Student: How can an antibody grip a surface where greasy side chains sit among polar and charged ones, much of it on strands? That is the problem posed by this DUF424 domain-containing protein from Nitrososphaerota.

Target, possibly a single domain: MSYWMKMHRSLTGEVVVAVCDSELLGLRLRVRDGYEVSVSPDFYMGRVVDWEGVKRAMEGATIINLLGNDVVSRAISEGLVCESACIEVGGIKHVQLFR

Starting antibody Fv: VH: EVQLVESGGGLVQPGGSLRLSCAASGFIFSIYAMHWVRQAPGKGLEWVAYIEVFDGETDYADSVKGRFTISADTSKNTAYLQMNSLRAEDTAVYYCSRSLFFIPLLGASDYWGQGTLVTVSS VL: DIQMTQSPSSLSASVGDRVTITCRASQAIGNFLAWYQQKPGKAPKLLIYAADKLQSGVPSRFSGSGSGTDFTLTISSLQPEDFATYYCQSAIGGATFGQGTKVEIK

Folding the sequences together gives this model.
Amino acid sequence: MSYWMKMHRSLTGEVVVAVCDSELLGLRLRVRDGYEVSVSPDFYMGRVVDWEGVKRAMEGATIINLLGNDVVSRAISEGLVCESACIEVGGIKHVQLFR
Amino acid sequence: EVQLVESGGGLVQPGGSLRLSCAASGFIFSIYAMHWVRQAPGKGLEWVAYIEVFDGETDYADSVKGRFTISADTSKNTAYLQMNSLRAEDTAVYYCSRSLFFIPLLGASDYWGQGTLVTVSS
Amino acid sequence: DIQMTQSPSSLSASVGDRVTITCRASQAIGNFLAWYQQKPGKAPKLLIYAADKLQSGVPSRFSGSGSGTDFTLTISSLQPEDFATYYCQSAIGGATFGQGTKVEIK
Repeated sequence: MSYWMKMHRSLTGEVVVAVCDSELLGLRLRVRDGYEVSVSPDFYMGRVVDWEGVKRAMEGATIINLLGNDVVSRAISEGLVCESACIEVGGIKHVQLFR
Repeated sequence: EVQLVESGGGLVQPGGSLRLSCAASGFIFSIYAMHWVRQAPGKGLEWVAYIEVFDGETDYADSVKGRFTISADTSKNTAYLQMNSLRAEDTAVYYCSRSLFFIPLLGASDYWGQGTLVTVSS
Repeated sequence: DIQMTQSPSSLSASVGDRVTITCRASQAIGNFLAWYQQKPGKAPKLLIYAADKLQSGVPSRFSGSGSGTDFTLTISSLQPEDFATYYCQSAIGGATFGQGTKVEIK
């Protein structure tokens, strides 16, 4: 499986790793009637990586943002993310972790 | 160190206009949402507006829709609130705050400015 | 808009008391609920996000629970610095605040 991943770095040391399942990019997800959120390319579209690339990037992150049933389920199955920390947005799993 | 500094508050007549600024530093401005939240004297908090800085998506409370405009300038790391057709009930301390962008991003604000007072009075 | 209703609007308590504040959303908001503390003349401070997650630097005597429409903030043993006003907030969409709960010294 492949993912879109973008790293955001600040001068003060914040490292945000944003990852989404590749098919989600550019979609609008319905949270409820009349309310949508965007899977923004500006936030997620850096480079295409595999799961090992995601894991490597997460090791250096201060904030980790995962969006997608595939990437989140993979992170749960490997014990990197607690299922109780996850939410759903329009049927799509999402988690954000602060370190 | 994350800092948010509001400015531009003051005394204005009903029907007037005012522009508030929120200068941000110490974080990656373009990946956050910025909020304006106001508090009338002796009253509770009222959310006013947000902007997702990276893509420009905005929303407004019904009480200000059509009169207020939120914007952001990433070259200056600054969010703005343009307030038009001001009314006495808009009198409040206006805070800016940030929330981390993600889906859904909206609401939980981990850093707040000190606030700037807007008084709408004849 | 989602309406958030807090209860009680105020309470009096002594240091060491267990304090419970409730918040009800007019429609289901999942766990997208935040709690803030505000002292006079100061900006709000985030205590709890995602209904039950403690913000960094917040004492462990604070806890949150609930999901859907009914949420609770608990202070397990009230300290002198906890006398303040507390707000819940829907953390989705046009984020709305509850009307606040003032916690006063008895």

Tutor: Nobody has made or tested these binders, so every structure and outcome here is computed. Numbering runs sequentially along each chain. H: and L: mark the binder's heavy and light chains, and unprefixed residues belong to the target. Each trial is compared with the reference, the best design so far.

Student: Is the target predicted to be bound less tightly after I to W at position H:28 and L to G at position H:100?

Tutor: Yes, less tightly. H:I28 in CDR-H1 lies against H8, R9 and S10, while H:L100 in CDR-H3 rests on F98. The variant has no reliable pose. Tryptophan may crowd the strand and glycine removes a packing side chain, but the trial cannot separate these effects.

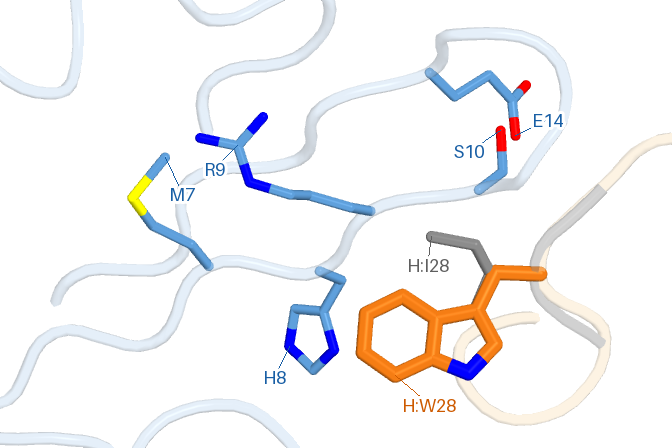
I to W at H:28 near target H8, R9 and S10, overlaid on the earlier pose, with the old side chain gray, the new orange and target residues blue. In every panel, a dashed line is a polar contact in that particular model; some don't hold up in repeat predictions, and the text doesn't count them.

Student: Is predicted binding preserved, improved, or reduced following F to Q at position H:101?

Tutor: Preserved, roughly. The ring touches F43, whereas glutamine finds no lasting partner, and H:F102 loses Q96. That aromatic contact seems dispensable here. The starting design remains the reference.

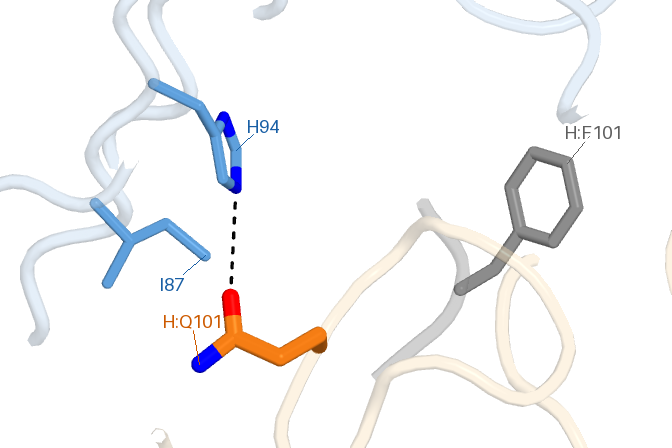
F to Q at H:101 with target I87 and H94, the old binder overlaid on the new pose.

Student: How would you characterise the impact of I to N at position H:31 and L to P at position H:100 on the modelled bound state?

Tutor: It is destabilised. H:I31 nestles among H8, V16 and F43, and H:L100 covers F98; afterwards, the binder cannot be placed with confidence. Asparagine is polar for that largely greasy patch, and proline constrains the backbone. Either could be responsible.

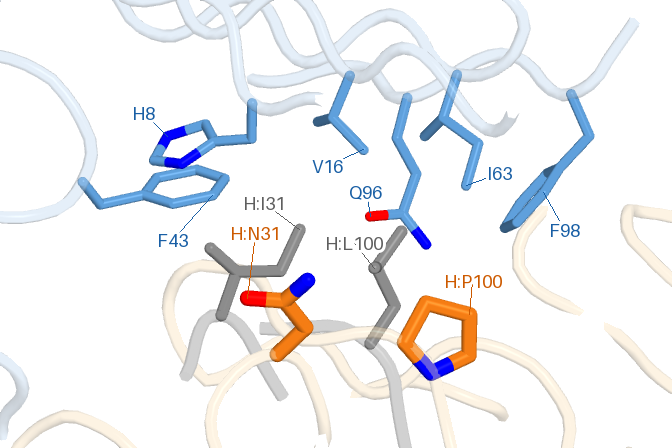
I to N at H:31 and L to P at H:100, with target H8, V16, F43 and F98.

Student: Any predicted binding penalty from E to Q at position H:57 and G to R at position L:93?

Tutor: None to speak of, and no bonus either. Neither residue at H:57 engages the target, and arginine in CDR-L3 only grazes Y35, as glycine does. These charge changes apparently find no partner, and neither is kept.

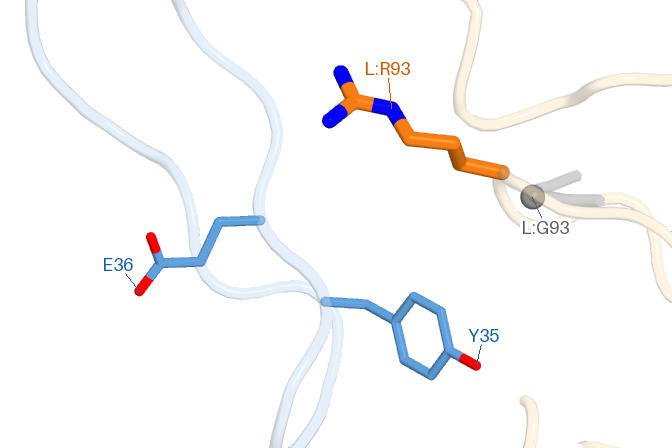
G to R at L:93 beside target Y35 and E36.

Student: For F to P at position H:102, which way does predicted binding move?

Tutor: There is no clear movement. Phenylalanine contacts H94 and Q96, proline F43 and Q96. Meanwhile L:F32 gains V89 and H:I103 loses V37. The exchanges may cancel out, and the reference stays.

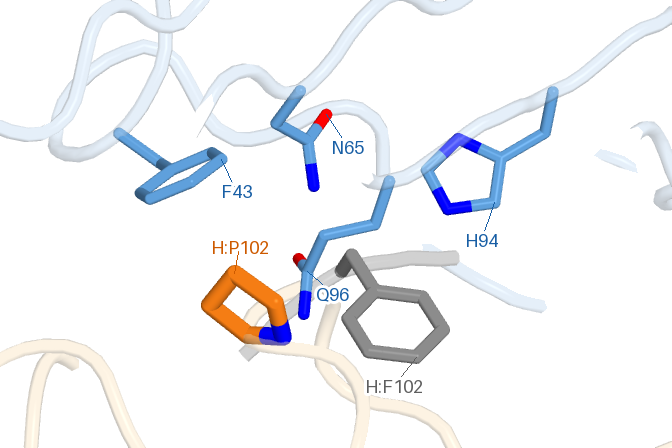
F to P at H:102 among target F43, N65, H94 and Q96.

Student: Is the target expected to be held less tightly after I to V at position H:28?

Tutor: No, more tightly. Valine retains H8, R9 and S10, and adds both packing and a backbone hydrogen bond with E14. Being a carbon smaller, it plausibly lets the loop settle closer. This becomes the reference.

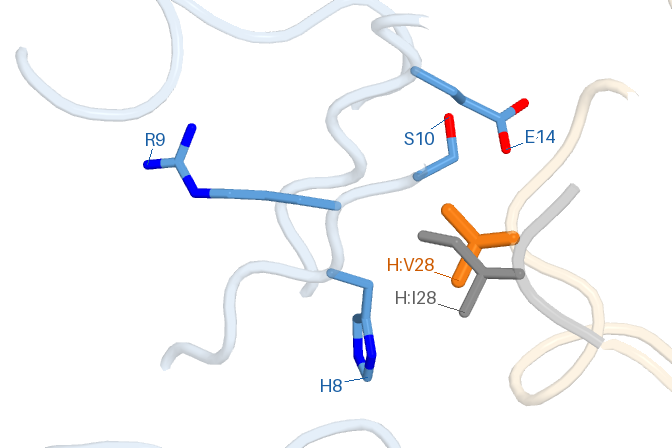
I to V at H:28 against target H8, R9, S10 and E14.

Student: Does F to S at position H:54 preserve, improve, or reduce predicted binding?

Tutor: It improves it. The CDR-H2 ring only brushes S40 and D42, and serine makes no consistent contact, but H:F102 now reaches N65. Removing a poorly buried ring from a polar edge may let CDR-H3 seat better. Serine is carried forward.

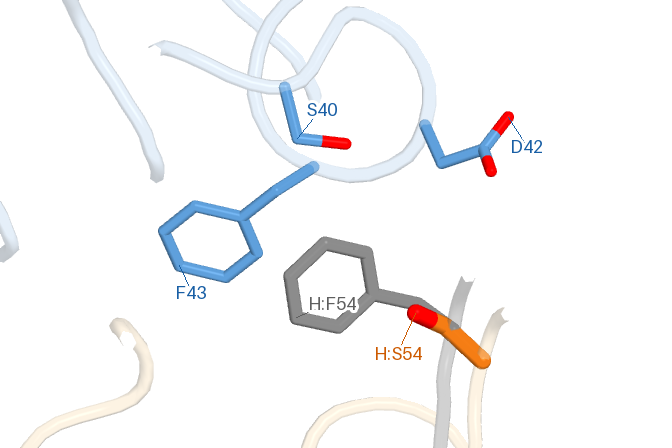
F to S at H:54 near target S40, D42 and F43.

Student: What do G to H at position H:26 and K to R at position L:53 do to the modelled bound state?

Tutor: They destabilise it. Histidine packs against T12, which glycine hardly reaches, and L:I92 gains R32. In CDR-L2, lysine hydrogen-bonds to the S84 backbone and lies against A85 and I87; arginine bonds to the A85 backbone instead and loses I87. Lysine may fit this helical spot better, though neither mutation is isolated.

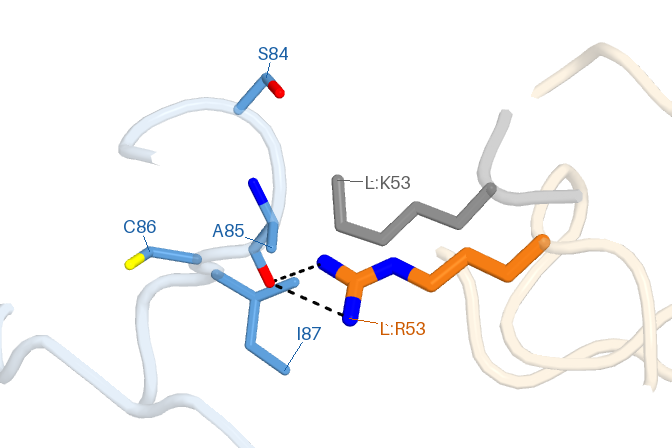
K to R at L:53 alongside target S84, A85, C86 and I87.

Student: Is a binding penalty predicted for F to I at position H:101?

Tutor: Yes, a penalty. In the present reference, the ring lies on I87, H94 and Q96, while isoleucine merely skims F43. H:L100 also loses its backbone hydrogen bond to Q96. H:G26 gains a backbone bond to T12 and H:I103 gains V89 and H94, but these apparently fail to compensate.

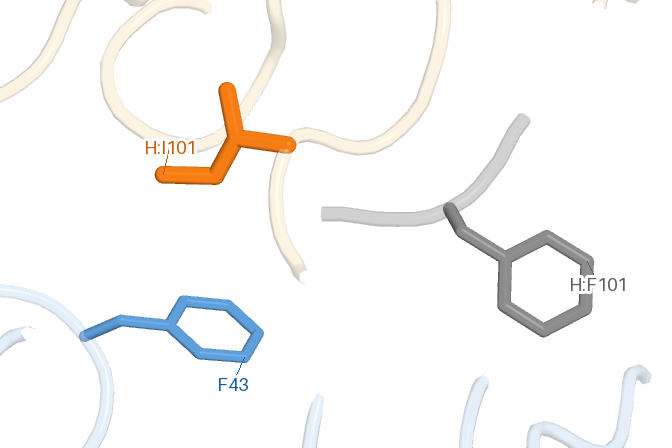
F to I at H:101 near target F43, the old binder overlaid on the new pose.

Student: For I to Y at position H:31, what is the direction of any change in predicted binding?

Tutor: Steeply downward. Isoleucine fits among H8, V16 and F43, but with tyrosine no dependable pose emerges. Taken with the asparagine variant, this suggests a snug site that favors a medium-sized hydrocarbon.

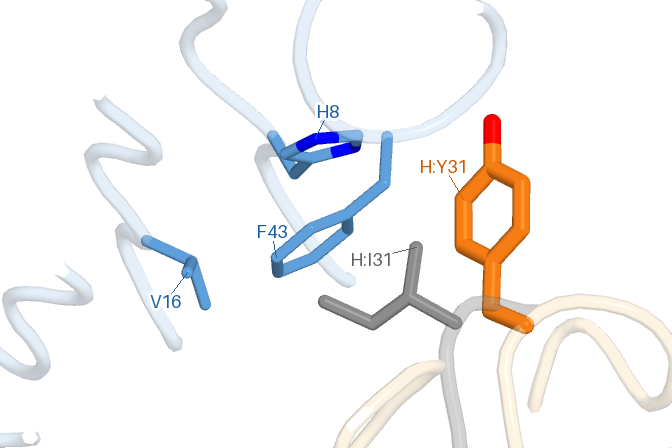
I to Y at H:31 with target H8, V16 and F43.

Student: Is the predicted grip looser after F to L at position H:102 and G to D at position L:30?

Tutor: No, tighter. Leucine gives up V16, I63 and N65, keeps F43 and Q96, and gains a backbone hydrogen bond to Q96. H:I103 picks up H94, while the CDR-L1 aspartate only just reaches V31. The new bond may outweigh the lost packing, but the credit belongs to the pair, and both enter the reference.

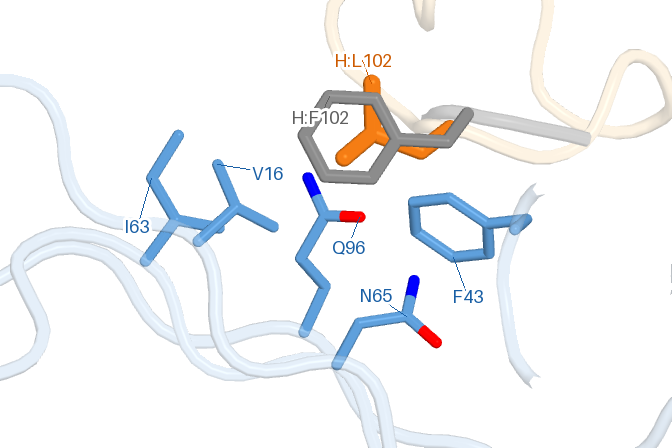
F to L at H:102 among target V16, F43, I63, N65 and Q96.

Student: Is modelled binding preserved, improved, or reduced following S to R at position H:54 and L to P at position H:102?

Tutor: Greatly reduced. Arginine presses against D42, which serine scarcely touches, yet forms no salt bridge. Proline keeps F43 but loses Q96, backbone bond included, and it has no amide hydrogen to donate. Still, proline is tolerated in the earlier background, so renewed bulk at H:54 may also matter.

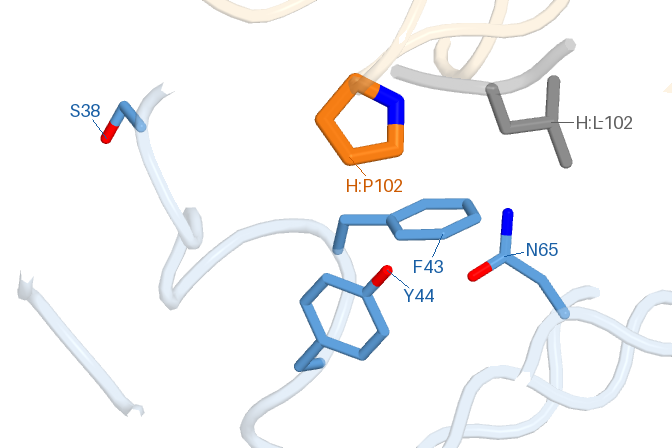
L to P at H:102 with target S38, F43, Y44 and N65, the old binder overlaid on the new pose.

Student: How would you describe the computed bound state after F to I at position H:101 and I to L at position L:92?

Tutor: It is stabilised. Both sites keep their partners: Q96 for H:101, and R32 and Y35 for L:92. Elsewhere, L:D30 now packs against R32 and forms a salt bridge with it, while L:Q27 loses its hydrogen bond to that arginine. The charge pairing may explain the gain. Isoleucine at H:101 fares worse alone in an earlier background, so its effect seems to depend on context. Both mutations are kept.

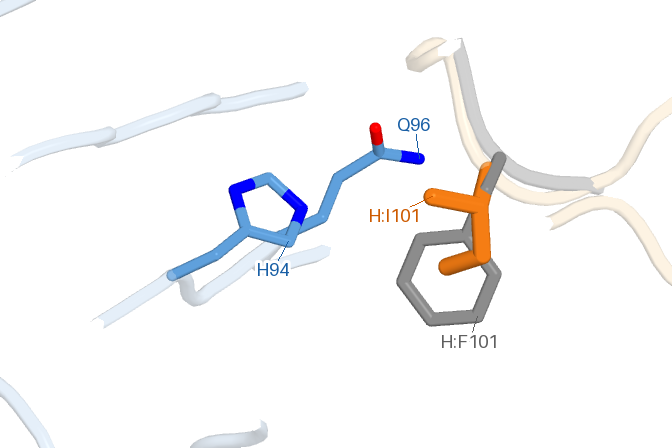
F to I at H:101 beside target H94 and Q96.

Student: Any expected cost to binding from I to F at position H:101 and L to I at position H:102?

Tutor: Yes, there is a cost. The ring adds I87 and H94 to its contact with Q96, but H:I102 holds only F43, losing both packing and the backbone bond with Q96. Isoleucine branches next to the backbone and may disturb that geometry, although the paired change leaves this uncertain.

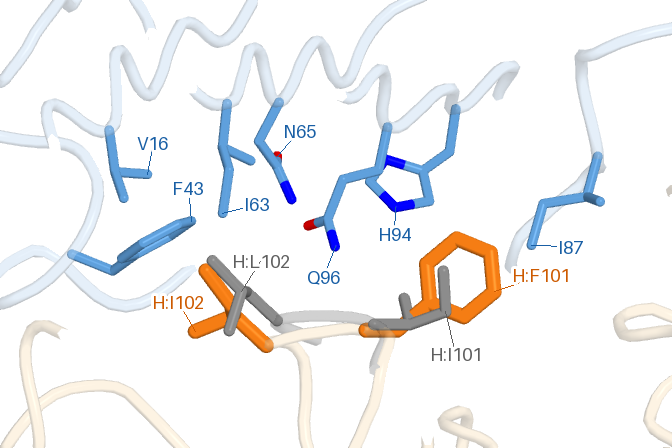
I to F at H:101 and L to I at H:102, with target F43, I87, H94 and Q96.

Student: Which way does predicted binding go with L to M at position H:100 and D to Q at position L:30?

Tutor: Sharply down. Methionine still covers F98, but the backbone bonds to Q96 from both H:100 and H:L102 disappear. Neutral glutamine trades the R32 salt bridge for a hydrogen bond to the E88 backbone. Polar anchors go on both chains, and either loss could dominate.

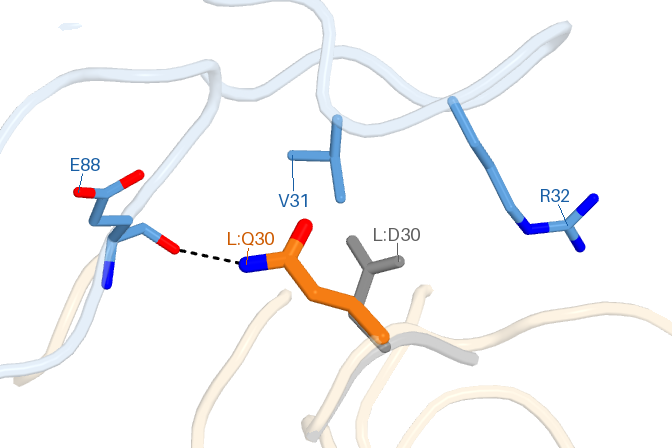
D to Q at L:30 near target V31, R32 and E88.

Student: Is the target predicted to be bound less tightly after D to E at position H:55?

Tutor: Yes, less tightly. Aspartate stays clear of the target. The longer glutamate reaches S40 for a hydrogen bond, but brings its negative charge close to D42. Repulsion probably outweighs the new bond.

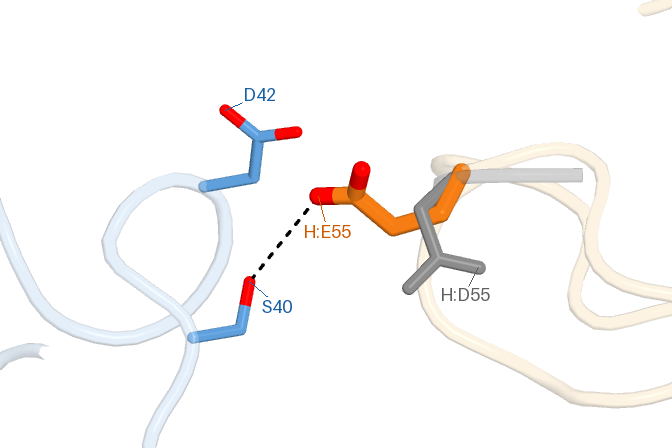
D to E at H:55 beside target S40 and D42.

Student: Do L to N at position H:102 and I to L at position H:103 preserve, improve, or reduce expected binding?

Tutor: They reduce it greatly. Asparagine stays on F43 but loses all contact with Q96, and H:L103 keeps H94 while letting go of V37. A polar amide beside F43 and a reshaped neighbour may both unseat the loop.

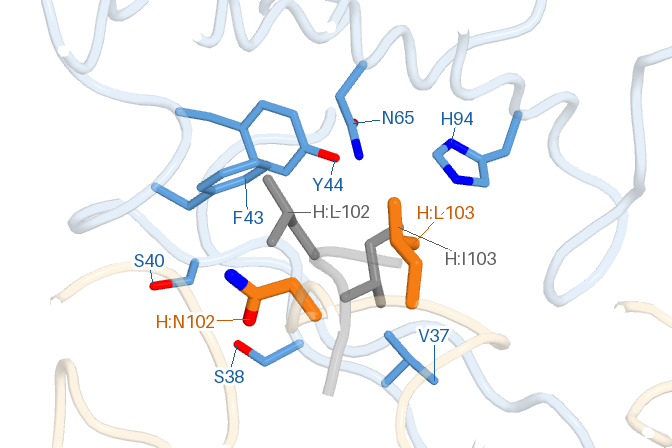
L to N at H:102 and I to L at H:103, with target V37, F43 and H94, the old binder overlaid on the new pose.

Student: Which design comes out best overall?

Tutor: The one carrying H:V28, H:S54, H:I101, H:L102, L:D30 and L:L92. It is predicted to bind far better than the start, with a confidently modelled interface.

Its sequence: VH: EVQLVESGGGLVQPGGSLRLSCAASGFVFSIYAMHWVRQAPGKGLEWVAYIEVSDGETDYADSVKGRFTISADTSKNTAYLQMNSLRAEDTAVYYCSRSLILIPLLGASDYWGQGTLVTVSS VL: DIQMTQSPSSLSASVGDRVTITCRASQAIDNFLAWYQQKPGKAPKLLIYAADKLQSGVPSRFSGSGSGTDFTLTISSLQPEDFATYYCQSALGGATFGQGTKVEIK

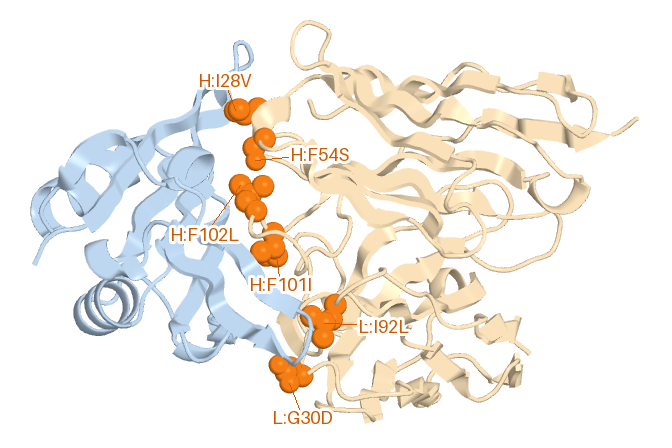
The final complex, target pale blue and binder pale orange, with side chains that differ from the start as orange spheres.

Student: So what does this target want from a binder?

Tutor: The predictions favor compact hydrophobic side chains backed by well-placed polar bonds. In CDR-H1, that means H:V28 along H8 to S10, H:I31 among H8, V16 and F43, and hydrogen bonds to E14 from H:Y32 and the H:V28 backbone.

In CDR-H3, they favor H:L100 on F98, H:L102 on F43, and H:I103 and H:L105 on V37, with H:101 depending on its surroundings. The backbone bonds from H:100 and H:102 to Q96 look especially valuable, since every variant that loses one is predicted to bind worse.

On the light chain, they favor an acid at L:30 facing R32, leucine at L:92 against R32 and Y35, L:F32 on V31, and lysine at L:53 by the S84 backbone.

They disfavor a large ring at H:31, bulk at H:54, and an acid reaching toward D42. Extra contacts alone do not ensure better predicted binding, particularly when an existing polar anchor is lost.